Mutating a nanobody against human KIAA0992 protein

Target, human KIAA0992 protein: GSSGSSGFRPHFLQAPGDLTVQEGKLCRMDCKVSGLPTPDLSWQLDGKPVRPDSAHKMLVRENGVHSLIIEPVTSRDAGIYTCIATNRAGQNSFSLELVVAAKESGPSSG

Starting nanobody (numbered sequentially, not by an antibody scheme): QVQLVESGGGLVQPGRSLRLSCAASGYSISYRPLAWYRQAPGKQRELVASILVNVPPEYADSVKGRFTISRDNGKNTVYLQMNSLKPEDTAVYYCNVNSPKYWGQGTQVTVSS

Predicted complex (target, then binder):
């Protein structure tokens, strides 16, 4: 097995499933990760890094909890998100699909 | 309604090969992390091989050079080619897509004369 190390590869203890979020709303992707040393996390959309900006915020919380917050969600945010956790003992990741639904009153022209 | 269907396990003599397949339905494996784990009786489940996004495949030391993980996005299937099998490879092999989310039921591989 993978025993005999002073640390261990990242493990996701919790991860969000696929999501559907209405255009213009807030999307929150929370995960919980363990690992020794404490892992570093990064996020990708369709294989490209997600850059922090006014609409995309990445939070590091207590007890291994990390968040990607998207507000407001646009159609350009739809796709496959991957969260990659890395430490010197290894890597792990999860992914989810974000589907962006049109506003409930029907398609908007914008 | 994600389903992972594993196949290809069985009883095989040492030195022979097997190919495990894990067909996914209701869920695209494109851009998703993929892995094979195994669990022998009385042992903890261990990573055998993985493909993560934008990194080379990783392998457990005990299988390097003998096992190859691959994916076919068009068939929505992940594979584990297992060559030069040894009795120590005997285990239930589990397909994993998008850890911790989706696991197959496991397929038994037994390497014995």
């Amino acid at each position: 097995g993978s025993s005999g190390s002073s640390g261990f590869r990242p493990h996701f203890l919790q991860a969000p499933g696929d999501l559907t979020v209405q255009e213009g709303k807030l999307c929150r992707m929370d995960c919980k990760v363990s690992g020794l040393p404490t892992p570093d996390l990064s996020w990708q959309l369709d294989g490209k890094p997600v850059r922090p900006d006014s609409a995309h915020k990445m939070l590091v919380r207590e007890n291994g909890v990390h968040s990607l917050i998207i507000e407001p969600v646009t159609s350009r945010d739809a796709g496959i998100y991957t969260c990659i956790a890395t430490n010197r003992a290894g890597q792990n990741s999860f992914s989810l699909e974000l589907v962006v639904a049109a506003k409930e009153s029907g398609p908007s022209s914008g | 309604q994600v389903q992972l269907v594993e196949s290809g396990g069985g009883l095989v003599q040492p030195g022979r090969s097997l190919r495990l397949s894990c067909a996914a339905s209701g869920y695209s494996i494109s851009y998703r992390p993929l892995a094979w784990y195994r669990q022998a009786p009385g042992k903890q489940r261990e990573l055998v091989a993985s493909i993560l996004v934008n990194v080379p495949p990783e392998y457990a030391d005990s299988v390097k050079g003998r096992f190859t993980i691959s994916r076919d996005n068009g068939k929505n299937t992940v594979y584990l080619q297992m060559n030069s099998l040894k009795p120590e490879d005997t285990a239930v092999y589990y397909c994993n897509v998008n850890s911790p989310k989706y696991w197959g039921q496991g397929t038994q591989v037994t390497v014995s004369s």

Every structure and binding effect described here is a computational prediction, not a measurement.

1. In the starting nanobody, the first template, Leu52 rests against target Gln91 and Asn92, Val53 meets target Thr82, and Ser99 grazes the target around Phe94. Does the Leu52Ile/Val53Thr/Ser99Gly variant still hold onto the target as well as before? Prediction: yes, and far better, so it becomes the template. Ile52 lies against target Ile84 and Ser93, while Thr53 contacts target Gly47 and makes a backbone hydrogen bond to Gln44. Binder Pro33 gains target Thr82 and Ser95, and binder Arg32 moves its salt bridge from target Asp18 to Glu97. The loops seem to settle better against the target's strands, though no single mutation can be credited.

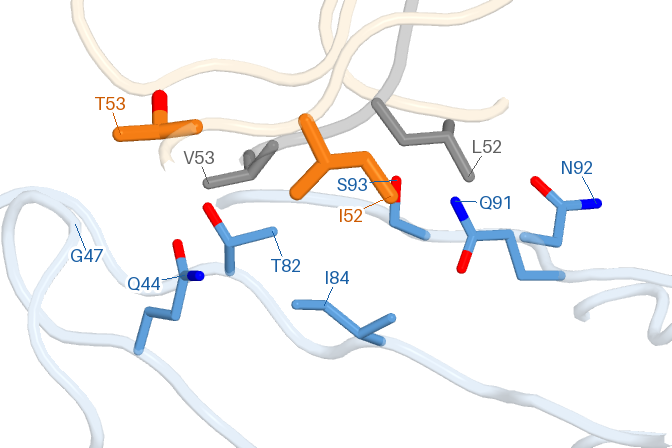
Leu52Ile and Val53Thr near target Gln44, Gly47, Ile84 and Ser93, with old side chains gray, new ones orange and target residues blue. Each close-up shows one of several predicted models, with close polar atoms joined by dashes; the description keeps to bonds found in a majority of the models.

2. Binder Tyr27 has no lasting target contact, and Gly99 only brushes target Ser93 and Phe94. Does Tyr27Arg/Gly99Tyr make the nanobody a weaker binder? Prediction: yes, far weaker. Arg27 forms salt bridges with target Asp18 and Glu97, but Tyr99 makes little contact. Binder Pro33 loses target Thr82, and framework Leu47 of the binder loses target Arg9. Either the new charge or the bulky ring may pull the nanobody out of position.

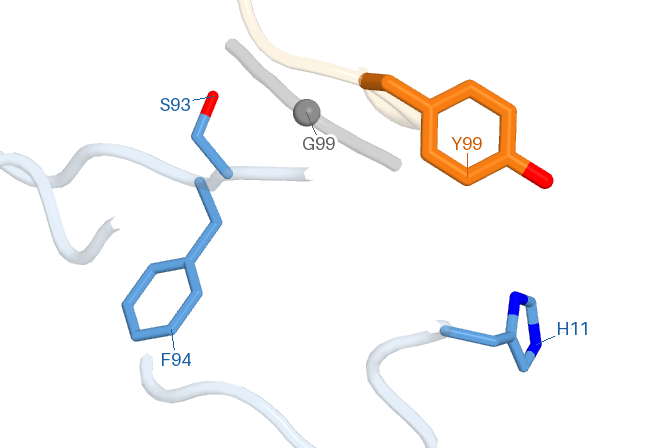
Gly99Tyr beside target His11, Ser93 and Phe94.

3. Binder Arg32 contacts target Ile80 and Glu97, Pro33 nestles among target Thr82, Ser93, Phe94 and Ser95, and Asn54 hydrogen-bonds to the backbone of target Gly47. Is Arg32Met/Pro33Leu/Asn54Gln an improvement over the template? Prediction: no, a large step backward. Met32 keeps target Ile80 and Gln54 keeps the hydrogen bond, but Leu33 reaches only target Asn92 and Ser93. Losing the compact fit of proline's ring is a plausible cause.

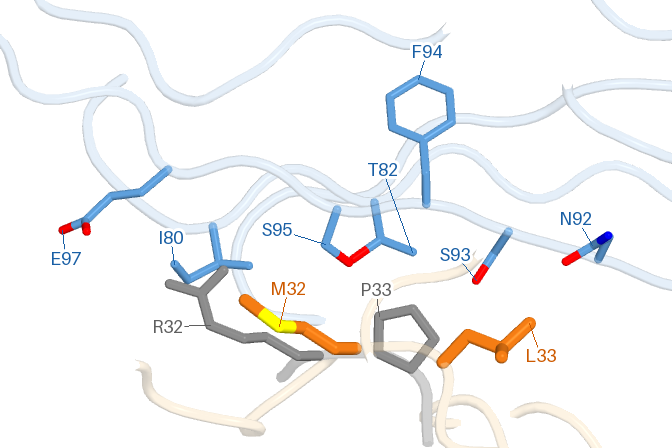
Pro33Leu and Arg32Met with target Ile80, Thr82, Asn92, Ser93 and Ser95.

4. Binder Asn98 hydrogen-bonds to the backbone and side chain of target Ser95, next to the lightly engaged binder Gly99. Does the Asn98Lys/Gly99Asp variant hold on as well as the template? Prediction: no, it holds on less well. Lys98 bonds to target Asn92 instead. Asp99 picks up hydrogen bonds to target Ser95 and Leu96 but sits near target Asp18, where repulsion between like charges may offset those gains.

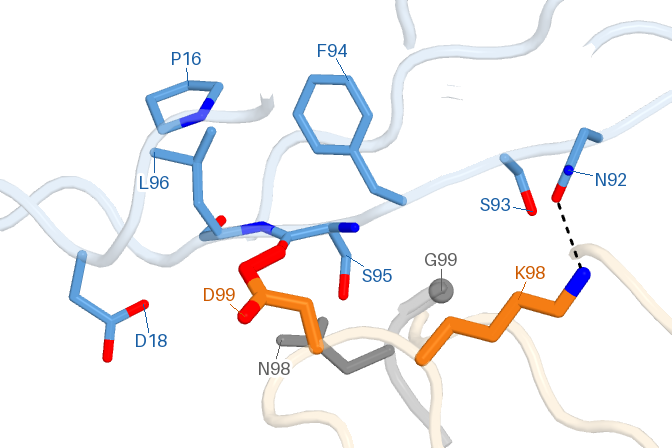
Asn98Lys and Gly99Asp with target Asp18, Asn92, Ser95 and Leu96.

5. Binder Ile52 presses against target Ile84 and Ser93, while Val55 skims target Gln44, Ile84 and Gln91. Does Ile52Ser/Val55Asn weaken binding? Prediction: yes, greatly. The variant cannot be placed reliably on the target, so its contacts are unknown. Both mutations swap hydrophobic side chains for polar ones, which probably suits target Ile84 poorly.

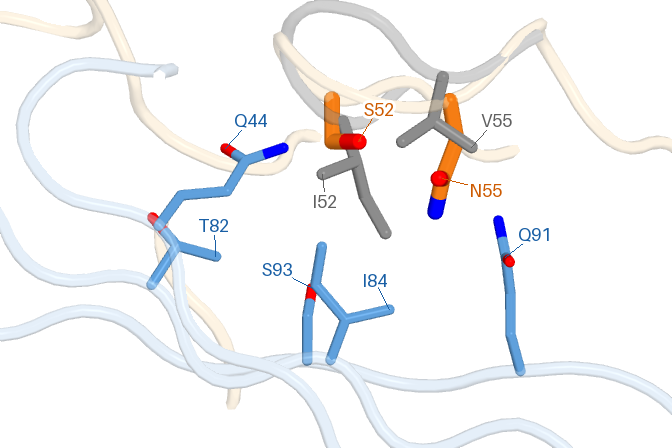
Ile52Ser and Val55Asn, laid onto the template's pose, near target Gln44, Ile84, Gln91 and Ser93.

6. Near the contact between binder Ile52 and target Ile84, binder Val55 and Glu58 both lightly touch target Gln91. Does Ile52His/Val55Ile/Glu58Thr improve on the template? Prediction: no, binding falls far behind. The new side chains all gather on target Gln91. His52 hydrogen-bonds to target Ser93 but leaves target Ile84 to binder Ile55, and binder Thr53 loses its bond to target Gln44. The added contacts may come at the price of a shifted loop.

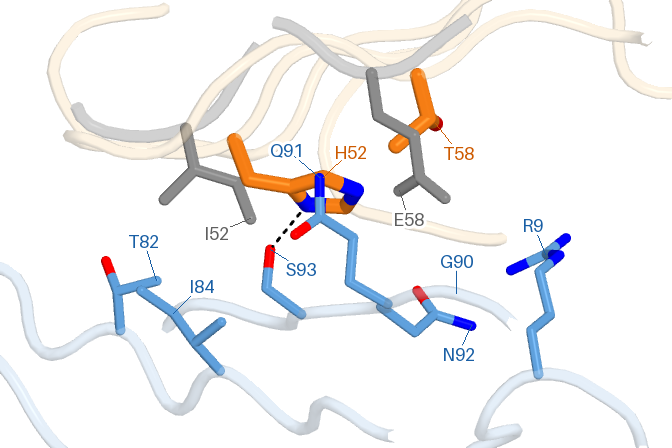
Ile52His and Glu58Thr with target Ile84, Gln91, Asn92 and Ser93.

7. Binder Tyr31 lies against target Asp46 and Ile80, its backbone bonded to Thr82, and binder Ile52 covers target Ile84. Does the Tyr31Lys/Ile52Gln variant keep the template's grip? Prediction: no, it holds on far less well. Lys31 forms a salt bridge with target Asp46 and Gln52 a hydrogen bond with target Ser93, but their links to target Thr82 and Ile84 disappear. Polar pairings, which compete with water, seem a poor trade for the lost fit.

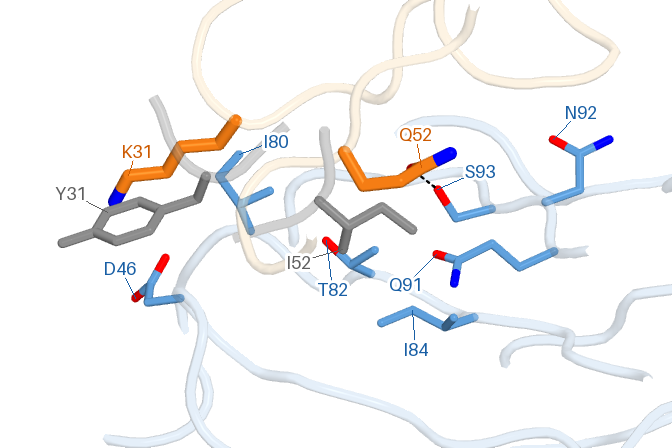
Ile52Gln and Tyr31Lys with target Asp46, Ile80, Ile84 and Ser93.

8. Binder Tyr31 spans target Asp46 and Ile80, while Glu58 grazes target Arg9, Ala89, Gly90 and Gln91. Does Tyr31His/Glu58Pro make a weaker binder? Prediction: yes, much weaker. His31 preserves tyrosine's contacts and adds a hydrogen bond to the backbone of target Asp46. Pro58 only brushes target Gln91, and binder Leu47 loses target Arg9. These changes hardly explain so large a drop, though proline may strain the backbone at position 58.

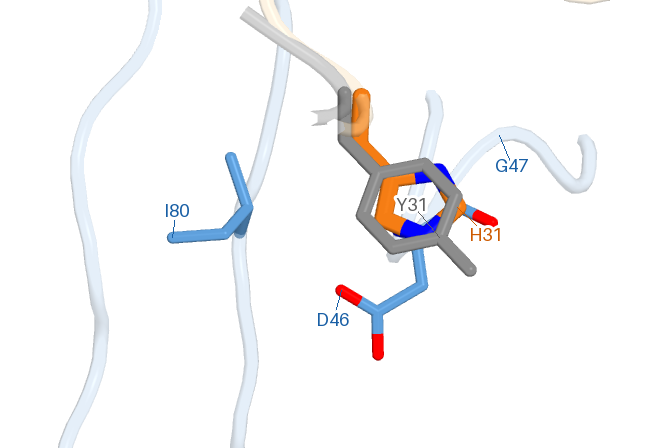
Tyr31His beside target Asp46, Gly47 and Ile80.

9. Binder Pro33 and Asn98 both engage the target strand carrying Ser95, and binder Glu58 sits loosely by target Gln91. Is Pro33Ser/Glu58Gln/Asn98Tyr an advance in binding? Prediction: no, a major setback. No dependable bound arrangement emerges. Removing proline's ring and asparagine's hydrogen-bonding amide together may leave that strand poorly held.

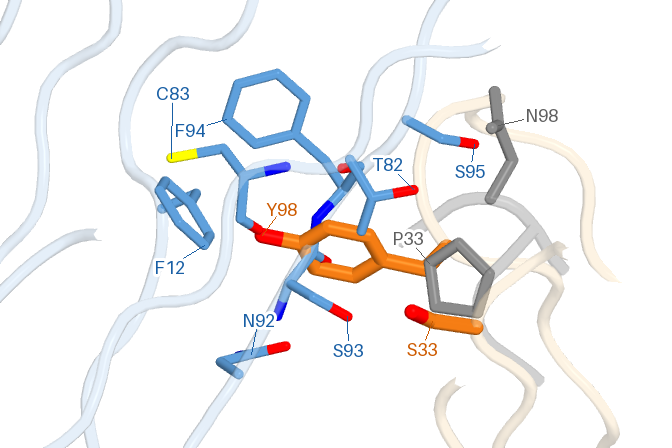
Asn98Tyr and Pro33Ser, laid onto the template's pose, near target Thr82, Ser93, Phe94 and Ser95.

10. Binder Thr53 contacts target Gly47 and Gln44, and Gly99 skims target Ser93 and Phe94. Does the Thr53Ser/Gly99Ser variant hold on as firmly as before? Prediction: no, far less firmly. Ser53 keeps the backbone bond to target Gln44 but loses Gly47, Ser99 adds no contact, and binder Pro33 slips off target Ser95. Threonine's methyl group, glycine's small size and flexibility, or both may matter.

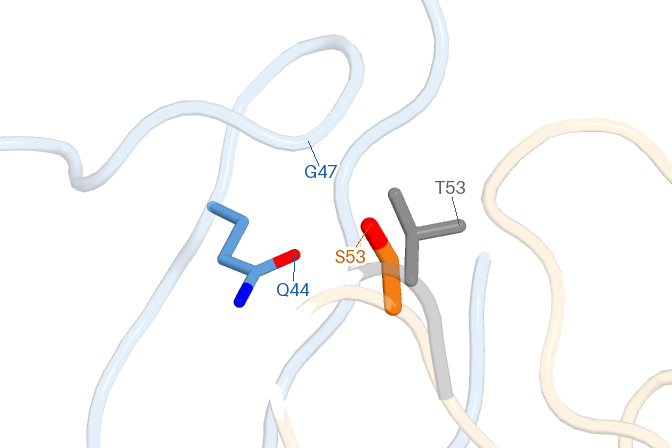
Thr53Ser beside target Gln44 and Gly47.

11. Binder Tyr27 makes no steady contact, whereas Pro33 fits against target Thr82 and Ser93 through Ser95. Does Tyr27Leu/Pro33Glu weaken the interaction? Prediction: yes, by a wide margin. The modelled placement is too uncertain to show contacts. Burying a charged glutamate where proline sat would probably be costly, although its effect is not isolated.

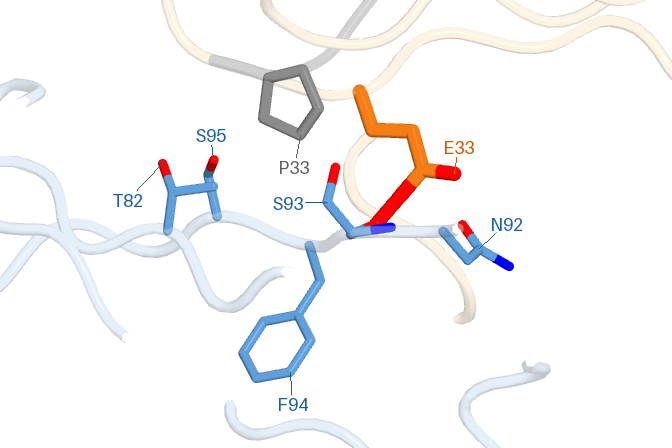
Pro33Glu with target Thr82, Ser93, Phe94 and Ser95.

12. Binder Ile52 meets target Ile84 and Ser93, and Glu58 only just reaches target Arg9 and Gln91. Is Ile52Thr/Glu58Asp an improvement over the template? Prediction: no, a step backward. Thr52 retains target Ile84 and hydrogen-bonds to Ser93, while Asp58 gains a salt bridge with target Arg9 and a bond to the Gln91 backbone. The contacts do not explain the decline, but position 52 may prefer a fully hydrophobic side chain.

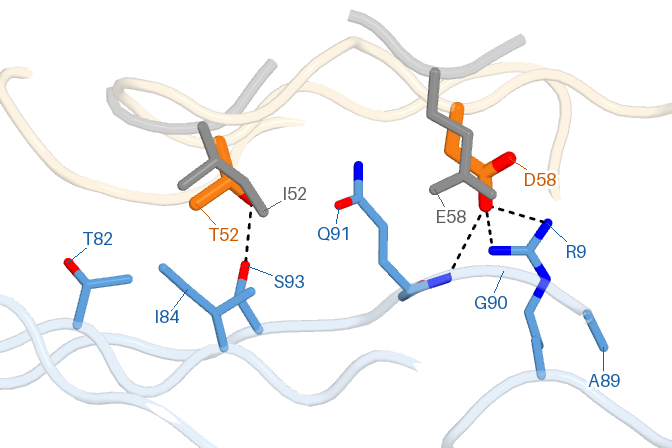
Ile52Thr and Glu58Asp with target Arg9, Ile84, Gln91 and Ser93.

13. Binder Pro33 bridges target Thr82 and the Ser93 to Ser95 stretch, which binder Gly99 brushes. Does the Pro33Asn/Gly99Glu variant still hold on as well? Prediction: no, much less well. Both new residues hydrogen-bond to target Asn92, but Asn33 keeps only target Ser93 among proline's partners. Binder Thr53 also loses target Gln44 and Gly47, suggesting that the disturbance spreads to the neighboring loop.

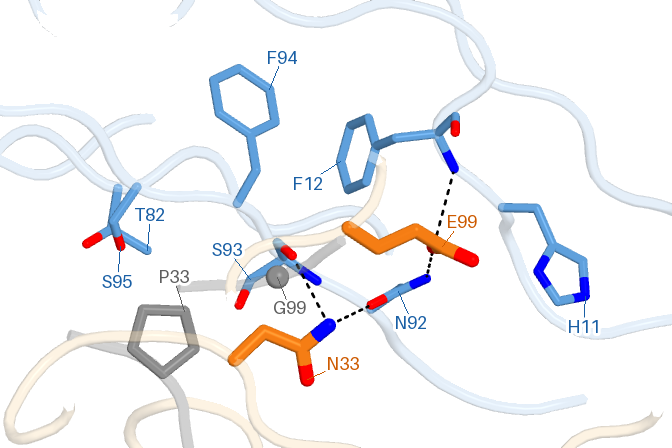
Pro33Asn and Gly99Glu with target Thr82, Asn92, Ser93 and Phe94.

14. Binder Ser30 grazes target Ile80, while Arg32 leans on that residue and forms a salt bridge with target Glu97. Does Ser30Leu/Arg32His make a weaker binder? Prediction: no, a stronger one, which becomes the template. His32 gives up the salt bridge but keeps target Ile80, and it rests against and hydrogen-bonds to target Ser95. Leu30 remains marginal. The compact, polar histidine ring is the likelier source of the gain, though the mutations were not tried separately.

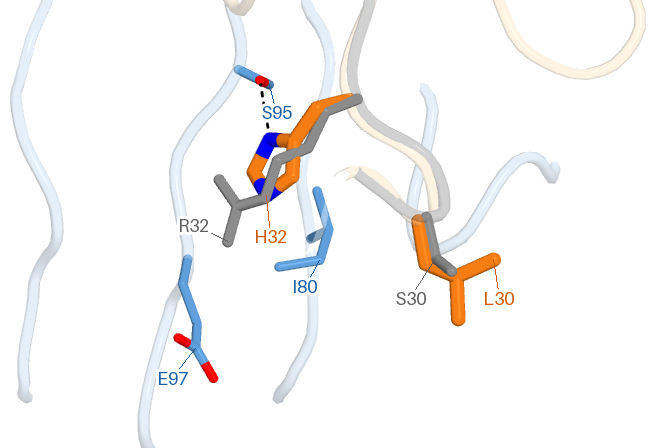
Arg32His and Ser30Leu with target Ile80, Ser95 and Glu97.

15. Binder Leu34 has no persistent target contact, and Pro100 rests on target Phe94. Does Leu34Ala/Pro100Asn improve on the template for binding? Prediction: yes, an improvement, and both mutations are carried forward. Ala34 likewise makes no steady contact and Asn100 merely brushes target Phe12, but binder Glu58 gains a hydrogen bond to the backbone of target Gln91. The benefit is probably indirect, perhaps through a small change in how the loops sit.

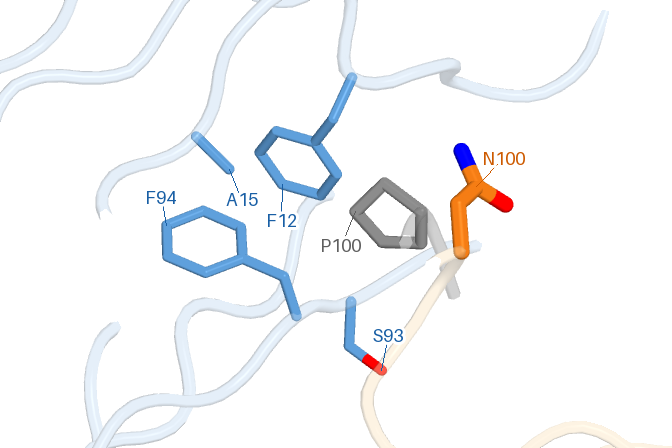
Pro100Asn near target Phe12, Ala15, Ser93 and Phe94.

16. Binder Leu30 skims target Ile80, Asn54 bonds to the backbone of target Gly47, and Gly99 lies by target Ser93 and Phe94. Does the Leu30Ala/Asn54Thr/Gly99Arg variant hold on as well as the template? Prediction: no, far less well. It has no trustworthy position on the target. Arginine may be too large for position 99, consistent with the other replacements of that glycine, although each came with further mutations.

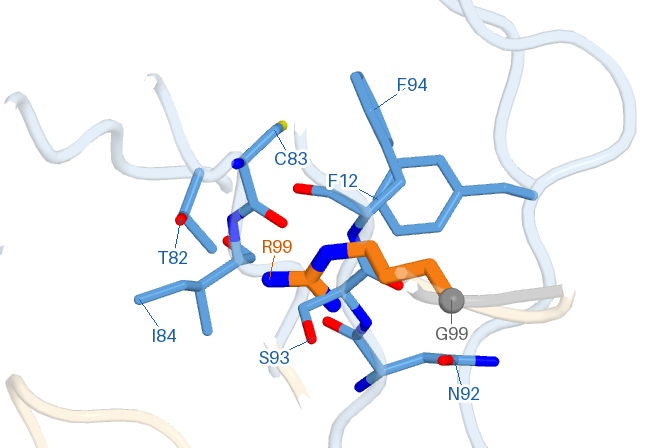
Gly99Arg, laid onto the template's pose, near target Phe12, Asn92, Ser93 and Phe94.

17. Binder Ser50 lightly touches target Gln91, and Thr53 engages target Gln44 and Gly47. Does Ser50Thr/Thr53Glu make the nanobody a weaker binder? Prediction: yes, weaker. Glu53 keeps threonine's contacts and Thr50 hydrogen-bonds to target Gln91. However, binder Glu58 loses target Gly90 and its bond to the Gln91 backbone, and binder Ile52 loses target Ser93. The new bond may displace more useful contacts.

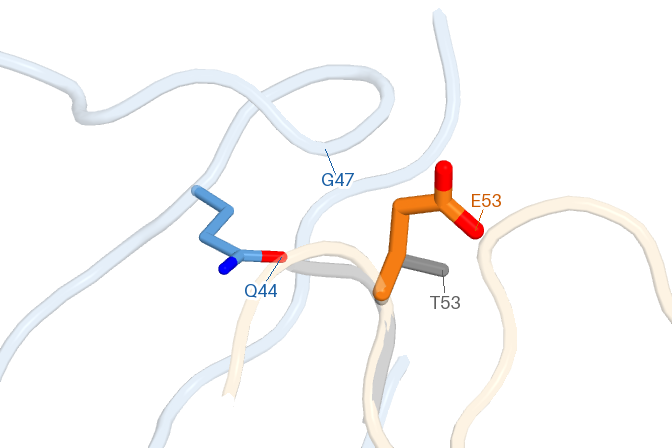
Thr53Glu beside target Gln44 and Gly47.

The best design overall is variant 15, which carries Ser30Leu/Arg32His/Leu34Ala/Leu52Ile/Val53Thr/Ser99Gly/Pro100Asn. It is predicted to bind far better than the starting nanobody, with a confidently modelled interface.

Final sequence: QVQLVESGGGLVQPGRSLRLSCAASGYSILYHPAAWYRQAPGKQRELVASIITNVPPEYADSVKGRFTISRDNGKNTVYLQMNSLKPEDTAVYYCNVNGNKYWGQGTQVTVSS

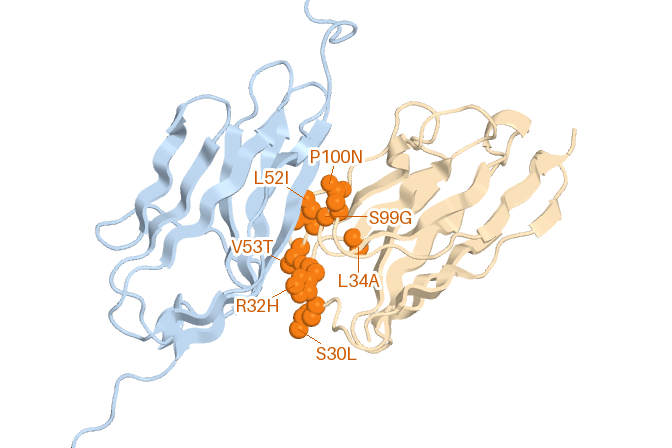
The final complex, with the target pale blue, the binder pale orange and side chains that differ from the start as orange spheres.

The predictions favor a close fit against the target strands bearing Ile80 to Ile84 and Gly90 to Ser95. Because mutations always came in groups, preferences at single positions are inferences. In the binder's CDR1, they favor aromatic Tyr31 over target Asp46 and Ile80, His32 bonding to target Ser95, and compact Pro33 between target Thr82 and Phe94. In CDR2, they favor hydrophobic Ile52 on target Ile84, small polar Thr53 and Asn54 by target Gly47, and Glu58 reaching the backbone of target Gln91. In CDR3, they favor the amide of Asn98 on target Ser95, followed by glycine. The binder's framework adds Leu47 against target Arg9.

The predictions disfavor replacing binder Pro33, making position 52 polar or adding a side chain at 99. They also caution against trading fit for extra salt bridges or hydrogen bonds, since several variants gain these and are still computed to bind more weakly.